Designing a nanobody against ectodysplasin A

The nanobody covers a patch of strands and neighbouring loops on ectodysplasin A from Callorhinchus milii, where hydrophobic side chains lie among polar and charged ones. Every structure and binding effect described here is computed, with none measured.

Target: MAVVHLQGHDSVIQVKQGGVLADWVRSSLNHKVFRLHSRSGELEVLMDGTYFIYSQVEVYYINFTDFASHEVLIDRTPFLQCTRSVENRKSKFNTCYTAGVCPLKARQKITVKMTYEDTVVNMSRHTTFFGAVRLNESL

Starting binder: EVQLVESGGGQVETGGSLRLSCQASGSLSSIDLMAWFRQRPGKEREFVATINFKRGDLTYGSSVKGRFTISRDNAKSTVYLQMNSLKPEDTAVYYCYAIKDRVISWGQGTQVTVSS

Co-folded model of the target and the binder:
Amino acid sequence: MAVVHLQGHDSVIQVKQGGVLADWVRSSLNHKVFRLHSRSGELEVLMDGTYFIYSQVEVYYINFTDFASHEVLIDRTPFLQCTRSVENRKSKFNTCYTAGVCPLKARQKITVKMTYEDTVVNMSRHTTFFGAVRLNESL
Amino acid sequence: EVQLVESGGGQVETGGSLRLSCQASGSLSSIDLMAWFRQRPGKEREFVATINFKRGDLTYGSSVKGRFTISRDNAKSTVYLQMNSLKPEDTAVYYCYAIKDRVISWGQGTQVTVSS
């Protein structure tokens, strides 16, 4: 099965305008099926198929009313949303993991976007990551 | 845990300038990110500016962009916030913030008051 696994670049960032996470580091990438557009953070699929898509993002809290929330978008349309709230006033950070399966056509692009502007993200290679697995060809 | 001590707050008239300082314990190079946040009366803490020591990136909140500048002095282990063209809505307690090895540190805060 063709796979891609992208990791954080081991830096703590504040998310820039637009909220899309970028500068992913490739841990593995099948070049026949996936193309990474590093500066935009877009993961392009090159083949039709059914894909398993997963993401995890680690967020630092500023206020006790904050959320650790991100979306997985397909061509700017929301596919998945992952949200965790602060559970008590002493919470420092949290991770949010989500995954789903959807059919994609060649040239569609997958991105990870933070739900809230000015979010502080730990782009750690082990706690912030994003990937996909091509399960089969399209119908 | 990084110790953070702010200074430089005070009263200033509209259009005036102030420079805030935040001295950190240890070397700035060991810190992942330092930032300024502020809390206006009756509001939650909000982002003002960041400096990422590993990537060298600077980021500003939309309400302060073009007026405020974040900078550093490695020898003094200090980060500065130069605030120009101050407005009454900039009145707040300004907090220094640092992240090192997944540990968050906050300073005590320094009051900035901008009078009409």

Numbering runs sequentially along each chain, without an antibody scheme. Initially, the binder's CDR1 and CDR2 meet the target around His9 to Gln14, CDR3 reaches Glu58, Tyr60 and Phe93, and framework aromatics rest on Ile62. Each mutant is built from the current lead, at first the starting binder, and compared with it.

Next to the current lead, the mutant with arginine in place of Thr50 and threonine in place of Arg102 is predicted to bind much worse. Thr50, in CDR2, normally lies against the target's Gln14, while Arg102, in CDR3, forms a salt bridge with Glu58 and touches Phe93. No reliable pose emerges, and either change could be responsible.

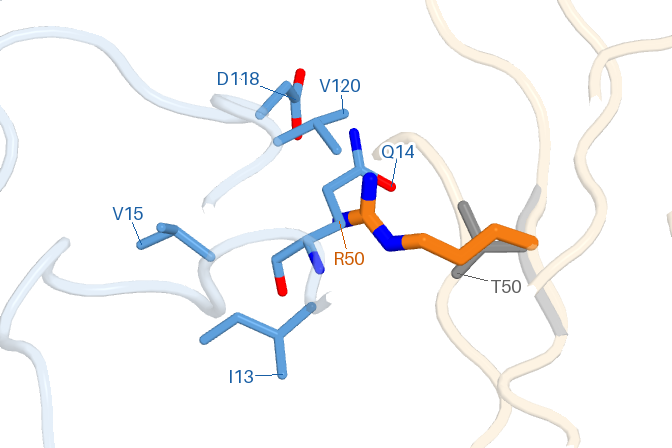
Arginine in place of Thr50, overlaid on the earlier pose near target Gln14 and Asp118, with the old side chain gray, the new orange and target residues blue. Each close-up shows one of several predicted models, with close polar atoms joined by dashes; the text goes by what most predictions agree on, which may be fewer bonds.

Leucine in place of framework Tyr97, with threonine in place of Arg102, likely makes a far poorer binder. Tyr97 ordinarily rests on the target's Ile62. The complex again cannot be placed confidently, and the shared loss of Arg102 is a reasonable suspect.

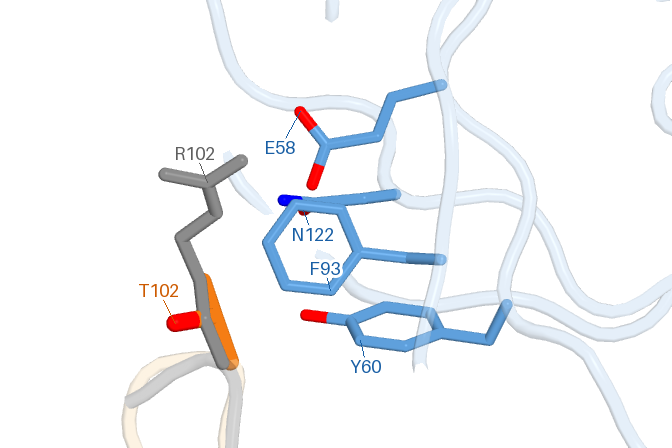
Threonine in place of Arg102, overlaid on the earlier pose near target Glu58, Tyr60 and Phe93.

The complex with asparagine in place of Thr59, in CDR2, is likely tighter. Threonine only grazes the target's Gln14, whereas asparagine hydrogen-bonds to it and lies against Lys16. Its slightly longer reach seems to suit these polar neighbours. This mutant becomes the current lead.

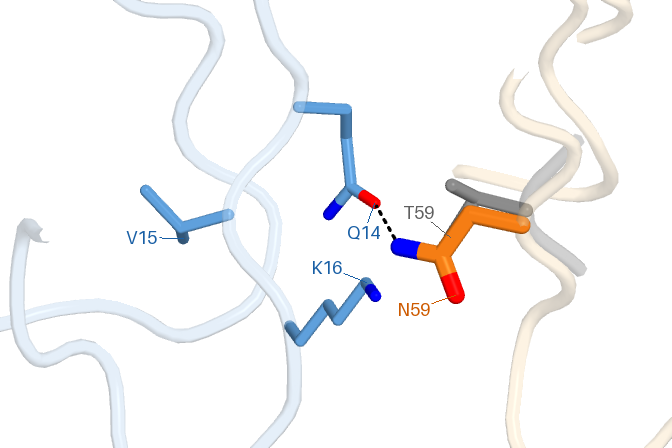
Asparagine in place of Thr59, beside target Gln14, Val15 and Lys16.

Predicted binding with isoleucine in place of Arg102 is sharply reduced. The salt bridge to the target's Glu58 and the contact with Phe93 vanish, leaving a glancing touch on Tyr60. This single change suggests that the position needs both reach and a polar tip.

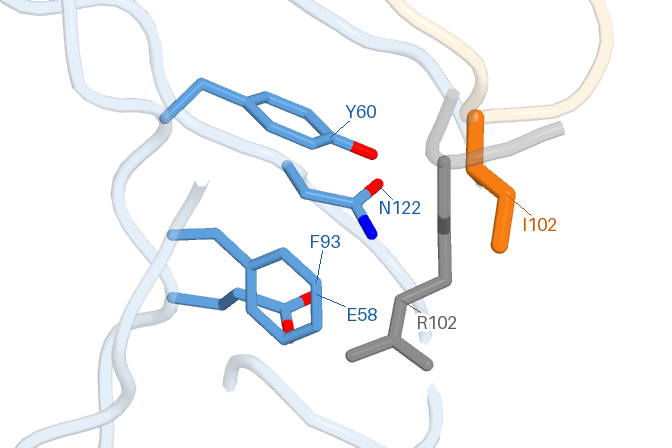
Isoleucine in place of Arg102, near target Glu58, Tyr60 and Phe93.

Leucine in place of Thr50, with glutamine in place of Asn59, is worth a look because it greatly impairs modelled binding. Both still touch the target's Gln14, and glutamine bonds to its backbone, but the Lys16 contact goes. Binder Leu33, Glu44 and Asn52 also lose contacts, so two larger side chains here may shift the whole nanobody.

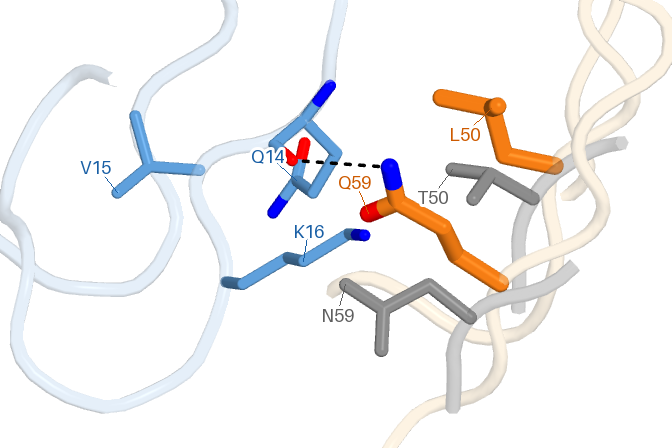
Leucine in place of Thr50 and glutamine in place of Asn59, beside target Gln14 and Lys16.

Relative to the current lead, tryptophan in place of Asn59 weakens the predicted association. The ring lies against the target's Gln14 and Lys16 but gives up asparagine's hydrogen bond. Binder Thr50 gains a bond to Gln14, apparently without making up the difference.

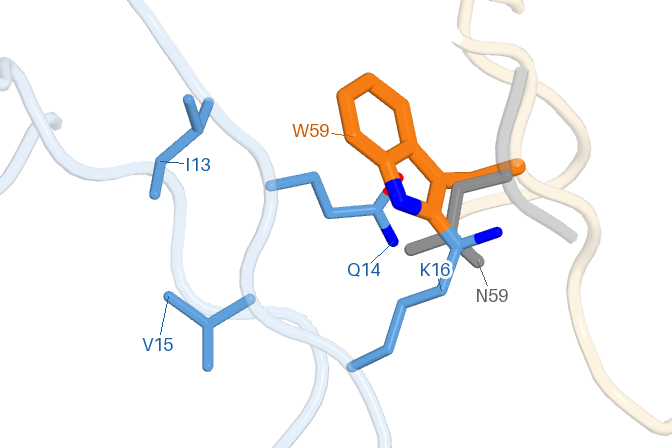
Tryptophan in place of Asn59, beside target Gln14 and Lys16.

The mutant with lysine in place of Asn59 is expected to bind far worse, and it yields no dependable pose. It puts a positive charge where asparagine touches the target's Lys16, so repulsion is a plausible cause.

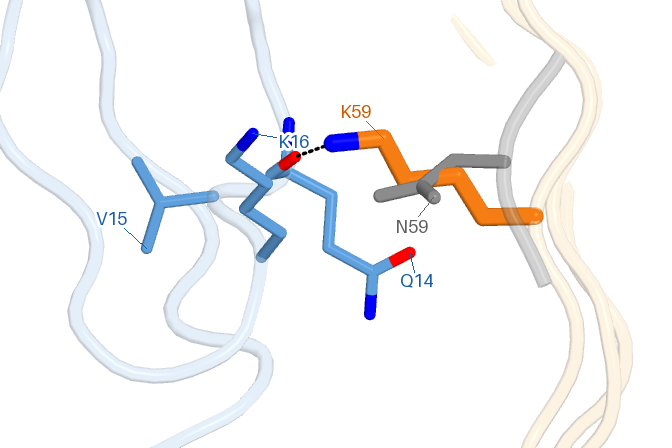
Lysine in place of Asn59, near target Gln14, Val15 and Lys16.

Glutamine in place of Asn52, with phenylalanine in place of Arg102, likely gives a much poorer binder. Asn52, in CDR2, normally hydrogen-bonds to the target's Ser11 and the Val12 backbone. Glutamine may be too long there, and phenylalanine cannot hydrogen-bond to Glu58, but the uncertain pose leaves both ideas unconfirmed.

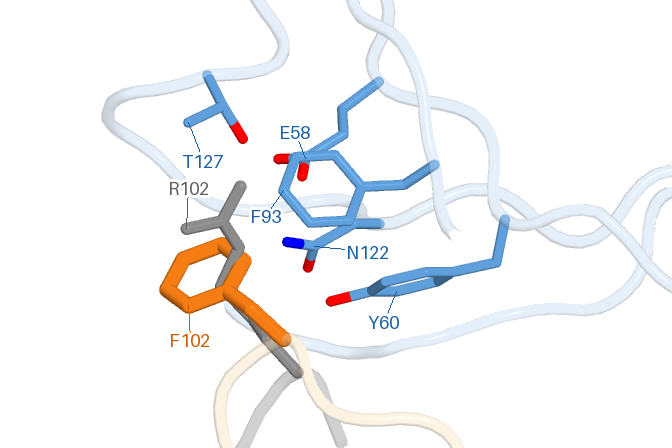
Phenylalanine in place of Arg102, near target Glu58, Tyr60 and Phe93.

The complex bearing asparagine in place of Thr50 is likely looser. The new amide hydrogen-bonds to the target's Gln14, but binder Asn59 loses its own bond to that residue. The two may compete for one partner, so a new hydrogen bond need not be a net gain.

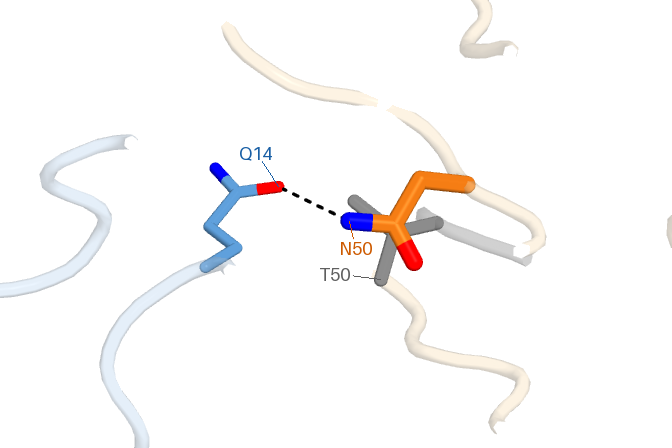
Asparagine in place of Thr50, beside target Gln14.

With leucine in place of Ile99, in CDR3, predicted binding falls. Both isomers touch the target's Val12 and Tyr60, yet binder Leu33 now loses Ile13 and Asn59 loses its bond to Gln14. Moving a branch point seems enough to disturb the fit elsewhere.

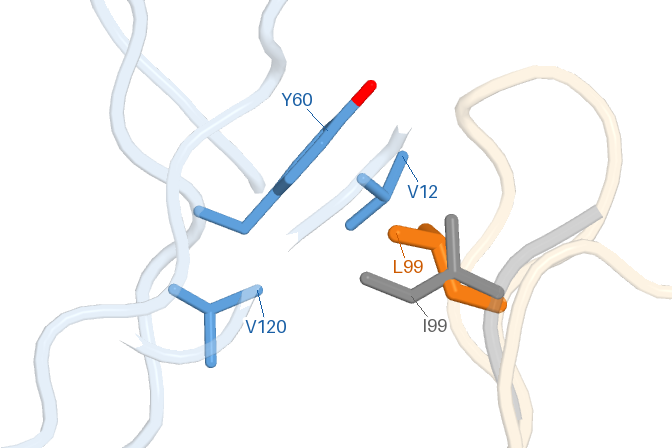
Leucine in place of Ile99, near target Val12, Tyr60 and Val120.

Tyrosine in place of Ile99, with isoleucine in place of Arg102, deserves attention for severely impairing computed binding. No trustworthy pose results. The ring may crowd the target's Val12 and Tyr60, but isoleucine at binder position 102 is already costly alone.

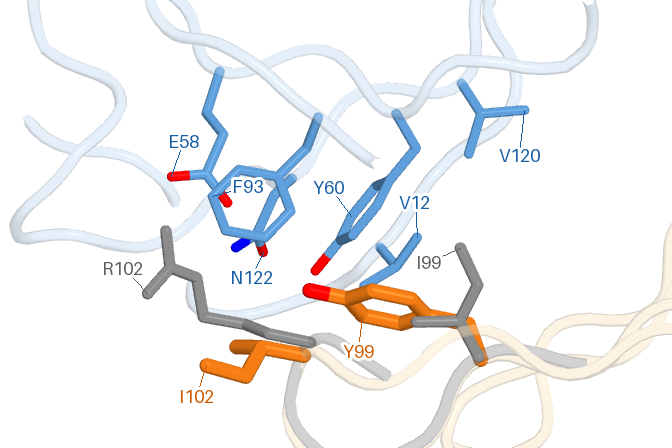
Tyrosine in place of Ile99 and isoleucine in place of Arg102, overlaid on the earlier pose near target Val12, Glu58 and Tyr60.

Lysine in place of Asn52, glycine in place of Arg55 and alanine in place of Asn59 greatly weaken the predicted association. In the current lead, Arg55 hydrogen-bonds to the target's His9 and forms a salt bridge with Asp23. Three polar CDR2 contact residues are replaced at once and the pose is unresolved, so their separate costs are unknown.

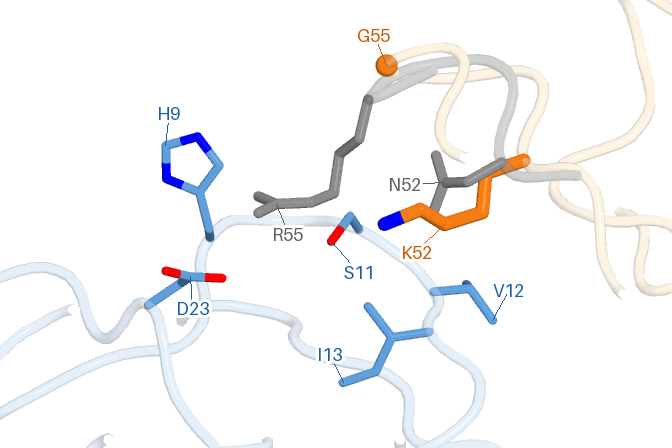
Lysine in place of Asn52 and glycine in place of Arg55, near target His9, Ser11, Val12 and Asp23.

Next to the current lead, the mutant with glycine in place of Asn52, leucine in place of Tyr97 and tyrosine in place of Arg102 is predicted to bind better. Tyr102 gives up the salt bridge but hydrogen-bonds to the target's Glu58 and Asn122, packs against Tyr60 and Phe93, and makes a backbone bond to Tyr60. A ring tipped with a hydroxyl plausibly suits this aromatic and polar site.

Leu97 keeps the contact with target Ile62, while Gly52 sheds both of asparagine's hydrogen bonds. Binder Thr50 gains a bond to target Gln14 and Lys54 reaches Ser11, though Glu44 loses Asn63 and Thr65. No change can claim the gain alone, and all three pass into the new lead.

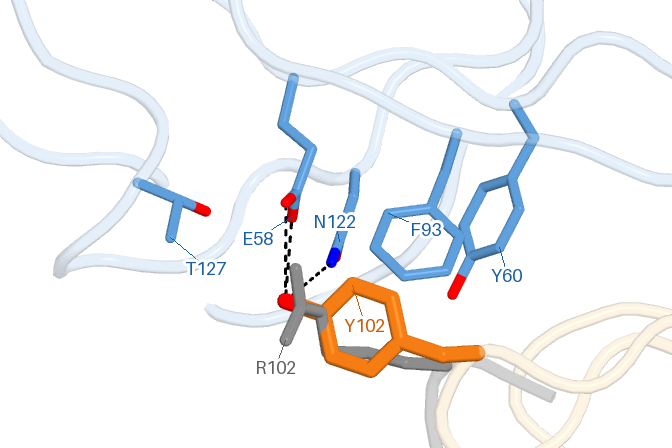
Tyrosine in place of Arg102, among target Glu58, Tyr60, Phe93 and Asn122.

Lysine in place of Leu33, glutamine in place of Lys54 and arginine in place of Asn59 likely make a far poorer binder, with no convincing pose. In the current lead, Leu33 of CDR1 covers the target's Val12 and Ile13, Lys54 bonds to the Asp10 backbone, and Asn59 to the Gln14 backbone. Charge against that hydrophobic pair, or near target Lys16, could explain the loss.

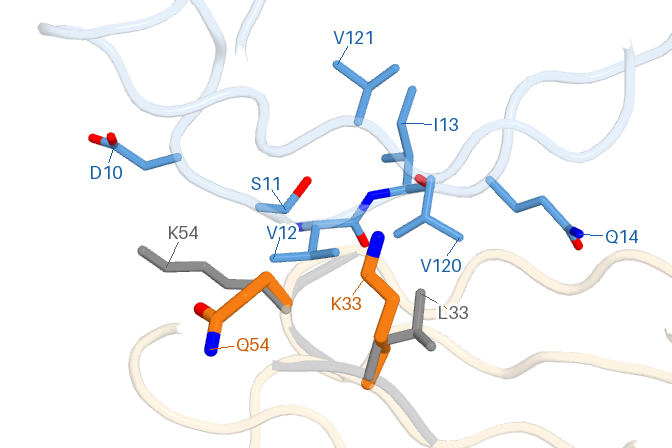
Lysine in place of Leu33 and glutamine in place of Lys54, overlaid on the earlier pose near target Asp10, Val12 and Ile13.

The complex with threonine in place of Ile99 and arginine in place of Tyr102 is likely much looser. Threonine still touches the target's Tyr60, with less hydrophobic surface. Arginine restores the Glu58 salt bridge but lacks tyrosine's packing on Tyr60 and bond to Asn122. Poorer coverage of Tyr60 from both positions may be the cause.

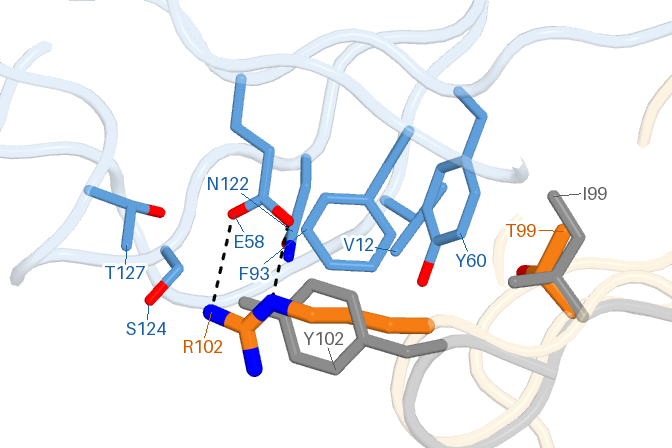
Threonine in place of Ile99 and arginine in place of Tyr102, near target Glu58, Tyr60 and Phe93.

With methionine in place of Phe53 and tryptophan in place of Asn59, predicted binding improves. Neither residue at binder position 53 makes lasting contact with the target. Trp59 trades asparagine's bond to the target's Gln14 backbone for one to the Val15 backbone, and spreads across Gln14, Lys16 and Asp118. Binder Phe47 gains Ile62 and Val120, and Asp57 gains Ile13, while Leu97 loses Ile62 and Tyr102 its bond to Asn122.

Tryptophan's earlier setback came without the Val15 and Asp118 contacts, so its value seems to depend on the surrounding binder residues, possibly including Met53. Both changes are kept.

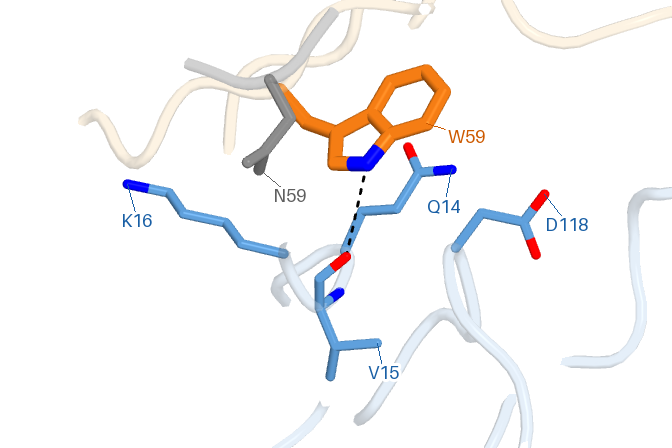
Tryptophan in place of Asn59, among target Gln14, Val15, Lys16 and Asp118.

This mutant is the best design overall, with a confidently modelled interface and far better predicted binding than the start. It carries Gly52, Met53, Trp59, Leu97 and Tyr102.

Final binder: EVQLVESGGGQVETGGSLRLSCQASGSLSSIDLMAWFRQRPGKEREFVATIGMKRGDLWYGSSVKGRFTISRDNAKSTVYLQMNSLKPEDTAVYYCLAIKDYVISWGQGTQVTVSS

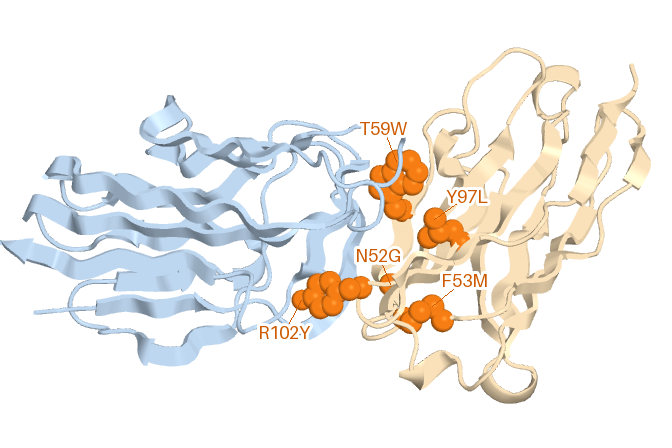
The final complex, with the target pale blue, the binder pale orange and side chains that differ from the start as orange spheres.

For this target, the predictions favor a long, polar-tipped side chain at binder position 102 that reaches target Glu58 and Phe93, with tyrosine also covering Tyr60. They favor isoleucine at 99 against Tyr60 and a small threonine at 50 against Gln14. Position 59 does best when it combines a hydrogen bond with contact to target Lys16, through asparagine or, in the final setting, tryptophan.

The favored designs also keep binder Leu33 on target Val12 and Ile13, Arg55 paired with Asp23, and Phe37 on Ile62, although none of these is tested alone. The predictions argue against short or purely hydrophobic residues at binder position 102, positive charge at 59, larger side chains at 50, and even a conservative swap at 99.